The target is the Enterocin A immunity protein from Clostridium, or possibly one domain of it. The site is a mostly helical surface, with some adjoining loop residues, that mixes charged, polar and hydrophobic side chains.

Target sequence: MDNNNVSINMKTIEKIINELKEIQNLTPEDAVKYRVNNLIEILAEVTNFNSEESIEDIIYLKMKEAMSKNPDLHVKLYMLYRGLNDGKISKEEAKEMYQNYVQMYPFDSMIY

The binder is an antibody Fv whose starting model has no reliable placement on the target.

Starting design: VH: QVQLVQSGAEVKKPGSSVKVSCKASGGSFNNKAVSWVRQAPGQGLEWMGGILPVFRFTNYAQKFQGRVTITADESSAYMELSSLRSEDTAVYYCATGIGLGFRSALKYWGQGTLVTVSS VL: DIQMTQSPSTLSASVGDRVTITCRASQNVDNYLAWYQQKPGKAPNLLIYKASTLLTGVPSRFSGSGSGTEFTLTISSLQPDDLATYYCQQSLQLSTFGQGTKVEVK

In silico complex, binder last:
């Protein structure tokens, strides 16, 4: 099933935001303000869909959890964390590597 | 690691204004929404308003409309409250959202700024 | 404005008890509901967002549920460190906080 996405540049998004600001300024009506706020939130989600916790924090906390649950994952995440903090790994690379490591070394495995 | 550092405590007279600053110590809010929340002594949390820095779009709680002005750049935010009254005595917090919009939850909080309004 | 009403206002419970705090919205807020913990003299800490999503690093004994107008924060086994005031917050429209619930550990 095809994905029905389009590309819109940031200048067009900014133009839409400016029109929404003008509408909000023209009226004190709460119903209009509610609709403007809803449109702003839709645009905020569209323009930065990957709003999430800092990748550094995510790696650090998962690394600590992995220490007892999957030591192989812990080692991979420790090296990733150091590389990211030392500037040897970009944030984009770190996100990709993190996903791969968590997939390779899941916590759901039972070890007896 | 994002730390939010706020300006120091203020003592103000009724009728004056106060401007509280909030700085992201890492150099950027990373385009996250910035909110201002206050807490009067012994009372609960009260959202005052916020700004979306990417869009320079502000929202204010109805109670503060007309008295509050919120501004921001990529690393600093400011909240100015005018026509101060004794009931405006509170700790004022800045906080950043998980995401870009006002609907995101507030993950990072400043240390708070005590504003005391007294004669 | 959307009003948020928490109950109870204060509760006392023993270590190990299951604790439940409820938050009711005056109108539908979908899942734009967050829970915060605040200890005396400190800024609030986010626990749960989007009604049920646990923030990374928050202990798994905390959980959130609900949607629309009724929401619940649950502490499955109360610990001494959980002495605090808890707030819900809707963020669908011009954000509002509940009045808070003070949790005291016996």
């Amino acid at each position: 099933m095809d994905n029905n996405n389009v590309s819109i540049n940031m200048k067009t998004i900014e133009k839409i935001i400016n029109e929404l600001k003008e509408i909000q300024n023209l009226t004190p009506e709460d119903a209009v303000k509610y609709r403007v706020n809803n449109l702003i939130e839709i645009l905020a989600e569209v323009t930065n869909f990957n709003s999430e916790e800092s990748i550094e924090d995510i790696i650090y906390l998962k690394m600590k959890e992995a220490m007892s649950k999957n030591p192989d994952l812990h080692v991979k995440l420790y090296m990733l964390y150091r590389g990211l903090n030392d500037g040897k790994i970009s944030k984009e690379e770190a996100k990709e590597m993190y996903q791969n490591y968590v997939q390779m070394y899941p916590f759901d495995s039972m070890i007896y | 690691q994002v730390q939010l550092v706020q300006s120091g405590a203020e003592v103000k007279k009724p009728g004056s204004s106060v401007k509280v600053s909030c700085k992201a110590s890492g150099g950027s809010f990373n385009n996250k929404a910035v909110s201002w929340v206050r807490q009067a002594p012994g009372q609960g949390l009260e959202w005052m308003g916020g700004i979306l820095p990417v869009f320079r779009f502000t929202n204010y709680a109805q109670k503060f409309q007309g008295r509050v002005t919120i501004t921001a750049d990529e690393s600093s935010a400011y909240m100015e409250l005018s026509s101060l009254r004794s009931e405006d005595t509170a700790v004022y917090y800045c906080a950043t959202g998980i995401g870009l919009g006002f609907r995101s939850a507030l993950k990072y909080w400043g240390q708070g700024t005590l504003v005391t309004v007294s004669s | 404005d959307i009003q948020m009403t928490q109950s109870p206002s204060t509760l006392s419970a023993s270590v190990g008890d299951r604790v439940t705090i409820t938050c009711r919205a005056s109108q539908n807020v979908d899942n734009y509901l967050a829970w915060y913990q605040q200890k005396p003299g400190k800024a609030p800490n986010l626990l749960i967002y989007k009604a049920s999503t646990l923030l990374t690093g928050v202990p798994s004994r905390f959980s959130g549920s609900g949607s629309g107008t009724e929401f619940t924060l649950t502490i499955s086994s109360l610990q001494p460190d959980d002495l605090a005031t808890y707030y819900c917050q809707q963020s669908l429209q011009l954000s509002t906080f509940g009045q808070g619930t003070k949790v005291e550990v016996k």

Heavy- and light-chain residues carry the prefixes H: and L:, while target residues have none. Numbering is sequential along each chain, not by an antibody scheme. Every structure and outcome here comes from prediction, and none from experiment.

## Mutant 1: L:Gln93Met

L:Gln93 lies in CDR-L3, with no contacts that can be assigned. With methionine the design ranks about the same and its placement remains uncertain, so glutamine stays.

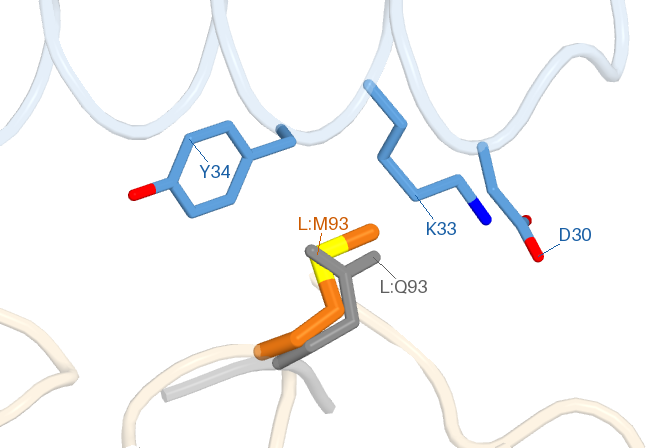
L:Gln93Met near Asp30, Lys33 and Tyr34, with the old binder overlaid on the new pose, the old side chain gray, the new one orange and target residues blue. Throughout, dashed lines are the polar contacts of just the one model drawn; only those that persist from model to model count as bonds in the text.

## Mutant 2: H:Lys107Trp

This change puts a large aromatic ring in place of a CDR-H3 lysine with no established partner. The predicted effect is neutral. The binding mode is still undefined, and the change is dropped.

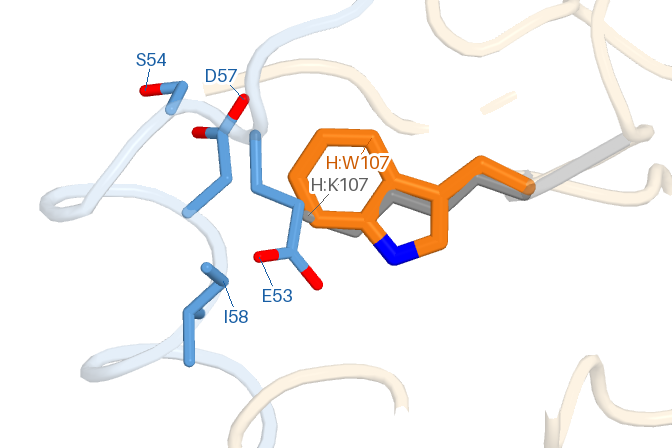
H:Lys107Trp near Glu53, Ser54, Asp57 and Ile58, with the old binder overlaid on the new pose.

## Mutant 3: H:Phe102Pro

The contacts of H:Phe102, also in CDR-H3, are likewise unknown. The proline mutant ranks worse and is discarded. Proline removes the aromatic ring and constrains the backbone, but without a dependable model neither can be blamed.

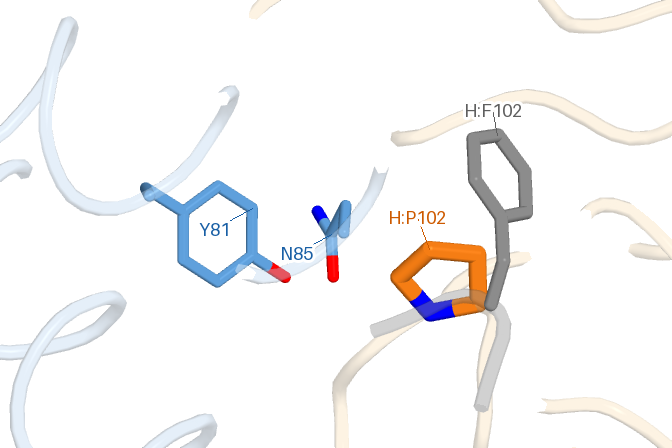
H:Phe102Pro near Tyr81 and Asn85, with the old binder overlaid on the new pose.

## Mutant 4: H:Leu100Thr

Here a small polar residue replaces a CDR-H3 leucine whose surroundings are unresolved. The modelled interface improves, making this the best design so far.

The antibody now has a well-defined pose, with H:Thr100 hydrogen-bonded to the backbone of Ala44 and resting against Asn48. A compact side chain bearing a hydroxyl probably suits this partly polar spot better than leucine does.

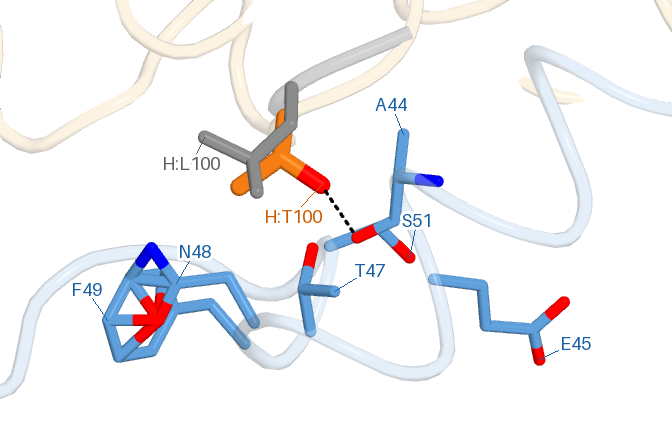
H:Leu100Thr beside Ala44, Thr47 and Asn48.

## Mutant 5: H:Lys107Arg

In the best design so far, H:Lys107 forms a salt bridge with Asp57. Arginine leaves the ranking essentially unchanged and is not adopted. It finds no lasting partner, and the contacts of H:Phe55 with Ile13, H:Ile98 with Glu53 and H:Phe102 with Ile40 also lapse. The salt bridge appears to contribute little.

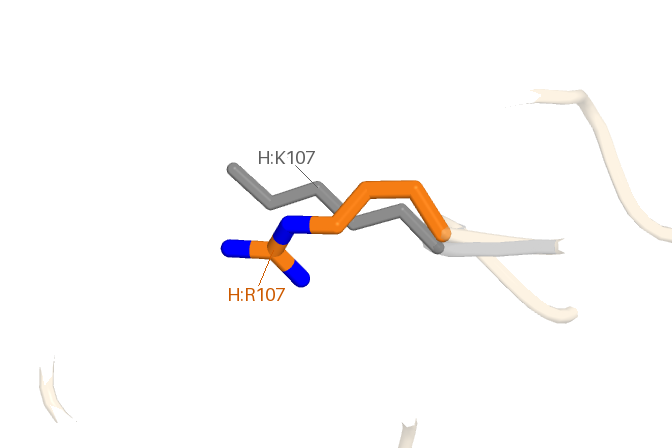
H:Lys107Arg, with the old binder overlaid on the new pose and no target residue close enough to draw.

## Mutant 6: H:Phe55Ile

H:Phe55 in CDR-H2 nestles among Ile13, Ile17, Leu43, Ala44 and Thr47, and its backbone hydrogen-bonds to Lys21. With isoleucine the predicted effect is negative, and the pose becomes uncertain again. Hydrophobicity alone seems insufficient, since the smaller, branched side chain probably cannot cover this patch as the ring does. Phenylalanine stays.

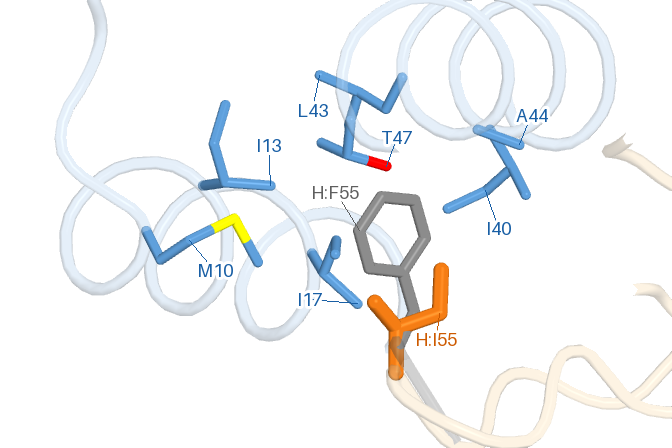
H:Phe55Ile among Ile13, Ile17, Leu43, Ala44 and Thr47.

## Mutant 7: H:Ile98Thr

H:Ile98 in CDR-H3 lies against Ser51, Glu52 and Glu53. The threonine mutant ranks about level and is set aside. It touches only Glu52, and L:Leu55 loses contact with Glu53, which suggests that packing against this polar stretch matters little.

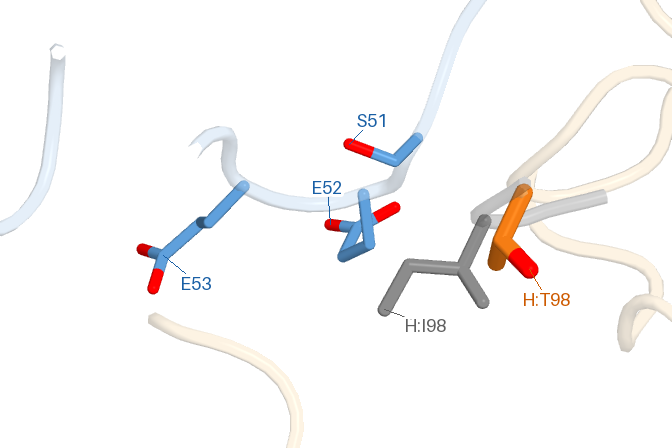
H:Ile98Thr beside Ser51, Glu52 and Glu53.

## Mutant 8: L:Lys50Tyr

L:Lys50 in CDR-L2 only grazes Ser51. With tyrosine the design ranks far better and becomes the best design so far.

The pose shifts, and the ring lies against Lys64 and Glu65, whose long side chains offer nonpolar surface beneath their charged tips. H:Asn31 gains hydrogen bonds to Thr47 and the Ala44 backbone, while H:Thr100 gives up its own bond to Ala44. H:Ile98 moves from Glu52 and Glu53 to Leu61. The gain probably reflects this reseating as well as the ring's own packing.

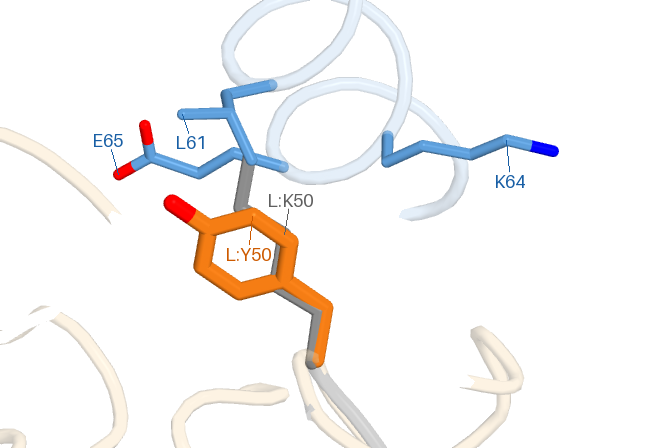
L:Lys50Tyr beside Leu61, Lys64 and Glu65, with the old binder overlaid on the new pose.

## Mutant 9: L:Ser52Leu

L:Ser52, two positions along CDR-L2, has no consistent contact with the target. The modelled interface deteriorates with leucine, so serine is retained. Leucine does not engage the target either, and the contacts leave the loss unexplained.

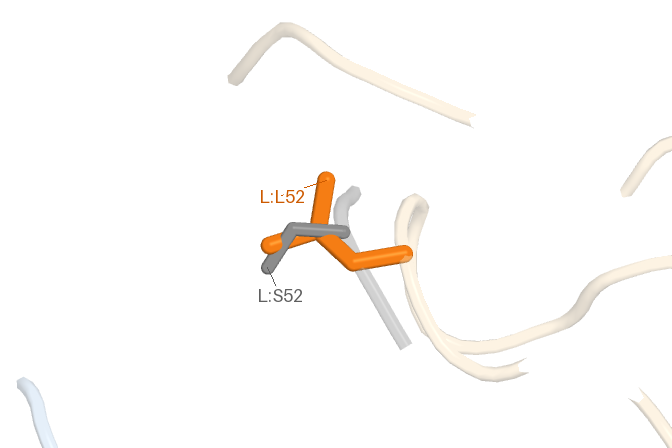
L:Ser52Leu, with no target residue close enough to draw.

## Mutant 10: L:Asn31Val

L:Asn31 in CDR-L1 hydrogen-bonds to Ser68 and the Glu65 backbone and leans on Lys69. Valine makes no appreciable difference to the ranking and is not kept.

It only brushes those three residues, and H:Phe102 loses contact with Ile40. However, L:Asp30 now touches Lys69, and L:Tyr32 trades packing against that lysine for a hydrogen bond. These neighbours may compensate for the lost bonds.

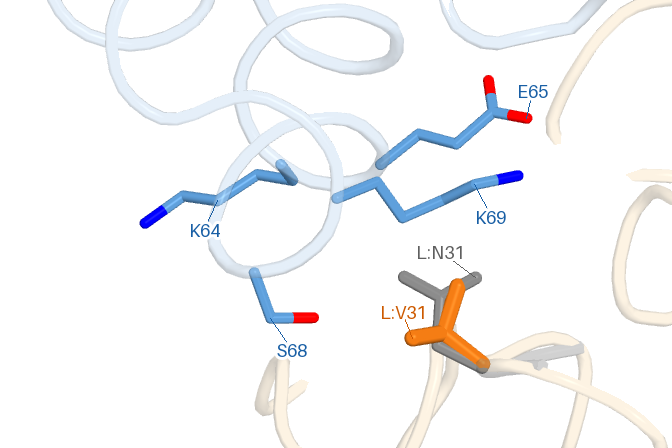
L:Asn31Val beside Glu65, Ser68 and Lys69.

## Mutant 11: L:Tyr50Met

This change replaces the ring lying on Lys64 and Glu65 with a flexible, nonpolar chain. The mutant ranks worse, and tyrosine stays.

Methionine makes no persistent contact, and L:Asn31 loses its hold on Glu65, Ser68 and Lys69. Since both lysine and methionine fall short here, a broad, rigid ring may be what seats the light chain.

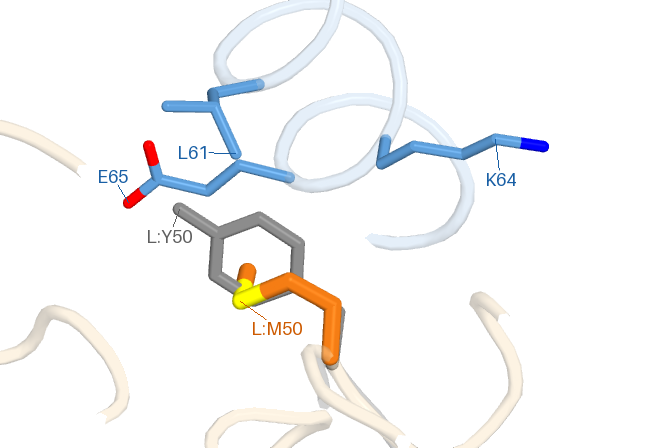
L:Tyr50Met near Leu61, Lys64 and Glu65.

## Mutant 12: H:Lys32Tyr

H:Lys32 in CDR-H1 makes only glancing contact with Glu53. The predicted effect of tyrosine is negative, and the change is rejected.

The new residue both packs against Glu53 and hydrogen-bonds to it, while H:Asn31 gains a bond to the Thr47 backbone and loses contact with Asn48. The added contacts do not account for the decline, but removing a positive charge near the glutamate may.

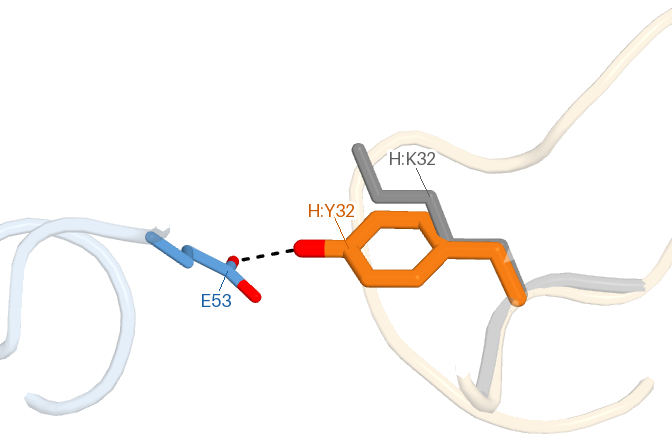
H:Lys32Tyr beside Glu53.

## Mutant 13: L:Gln93Phe

L:Gln93 now rests against Tyr34 alone. With phenylalanine the modelled interface improves, giving a new best design so far.

The ring reaches Asp30, Lys33, Tyr34, Asn37 and Tyr112. Elsewhere, H:Asn31 gains a bond to the Thr47 backbone, H:Thr100 touches Ala44, and H:Phe102 leaves Ile40. Broader packing, including against two tyrosines, is the likely benefit. Methionine's neutral result here came before the pose was defined, so it does not establish that a ring is required.

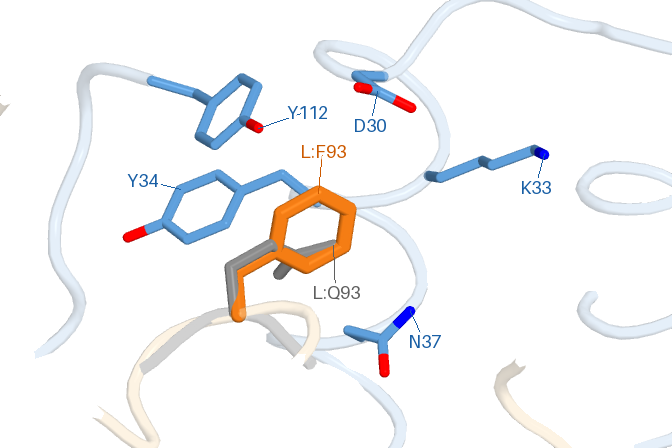
L:Gln93Phe among Asp30, Lys33, Tyr34, Asn37 and Tyr112.

## Mutant 14: H:Thr58His

H:Thr58 in CDR-H2 hydrogen-bonds to Gln24 through its backbone. The histidine mutant ranks much the same, and threonine stays. The bond survives, as is reasonable for an interaction that does not use the side chain.

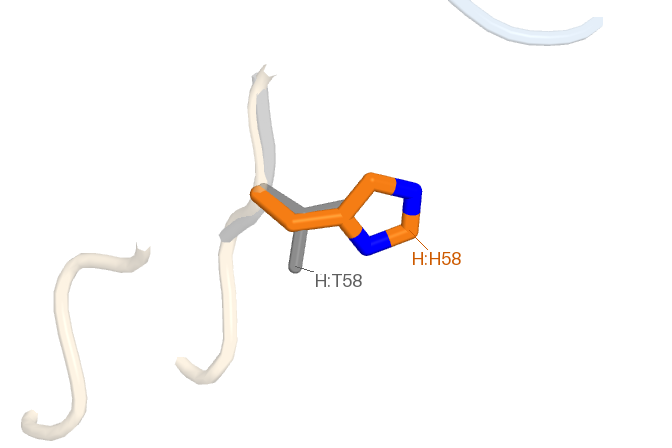
H:Thr58His, with no target residue close enough to draw.

## Mutant 15: H:Phe102Met

H:Phe102 also binds through its backbone, with a hydrogen bond to Glu41. With methionine the design ranks worse, so the change is not carried forward.

That bond persists, H:Asn30 gains contacts with Glu52, and H:Phe57 touches Asn37, but H:Asn31 loses its hydrogen bonds to Ala44 and Thr47. Because proline also fares worse here, the phenylalanine ring may help shape CDR-H3 and position the neighbouring loops.

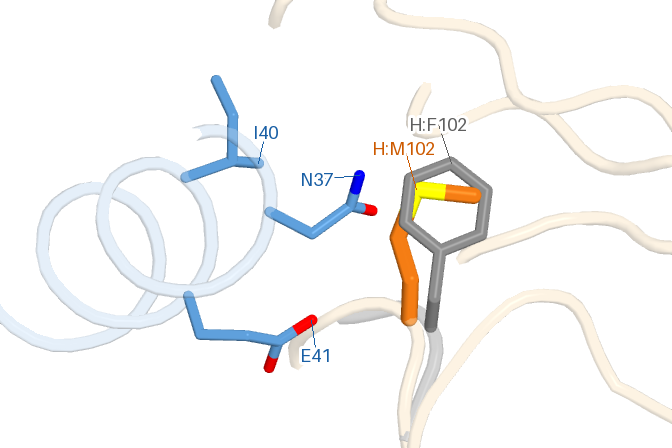
H:Phe102Met near Asn37, Ile40 and Glu41.

## The resulting design

The best design overall combines H:Leu100Thr, L:Lys50Tyr and L:Gln93Phe. It ranks far better than the start, and its interface is predicted with confidence.

Final design: VH: QVQLVQSGAEVKKPGSSVKVSCKASGGSFNNKAVSWVRQAPGQGLEWMGGILPVFRFTNYAQKFQGRVTITADESSAYMELSSLRSEDTAVYYCATGIGTGFRSALKYWGQGTLVTVSS VL: DIQMTQSPSTLSASVGDRVTITCRASQNVDNYLAWYQQKPGKAPNLLIYYASTLLTGVPSRFSGSGSGTEFTLTISSLQPDDLATYYCQQSLFLSTFGQGTKVEVK

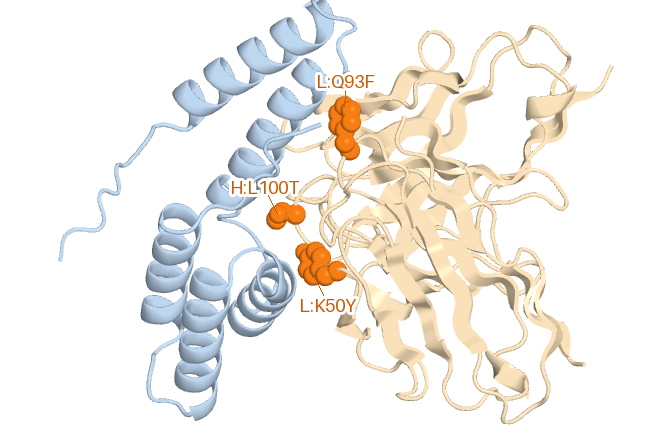
The final complex, with the target pale blue, the binder pale orange and the side chains that differ from the start as orange spheres.

## What this target wants

The predictions favor aromatic rings at three separate patches: H:Phe55 on Ile17, Leu43 and Ala44; L:Tyr50 along Lys64 and Glu65; and L:Phe93 against Tyr34, Tyr112 and their neighbours. H:Phe57 adds packing on Lys21, Gln24, Val36 and Ile40, though it is never varied.

Between these patches, the models favor a small polar residue at H:100, beside Ala44 and Asn48, where H:Asn31 also supplies hydrogen bonds. They prefer lysine to tyrosine at H:32, which forms a salt bridge with Glu53 in the final model, and phenylalanine to either alternative at H:102.

The changes tried at H:58, H:98, H:107 and L:31 have little predicted effect. The predictions argue against nonaromatic replacements at H:55, H:102 and L:50, against leucine at L:52, and against assuming that extra contacts make up for a lost complementary charge.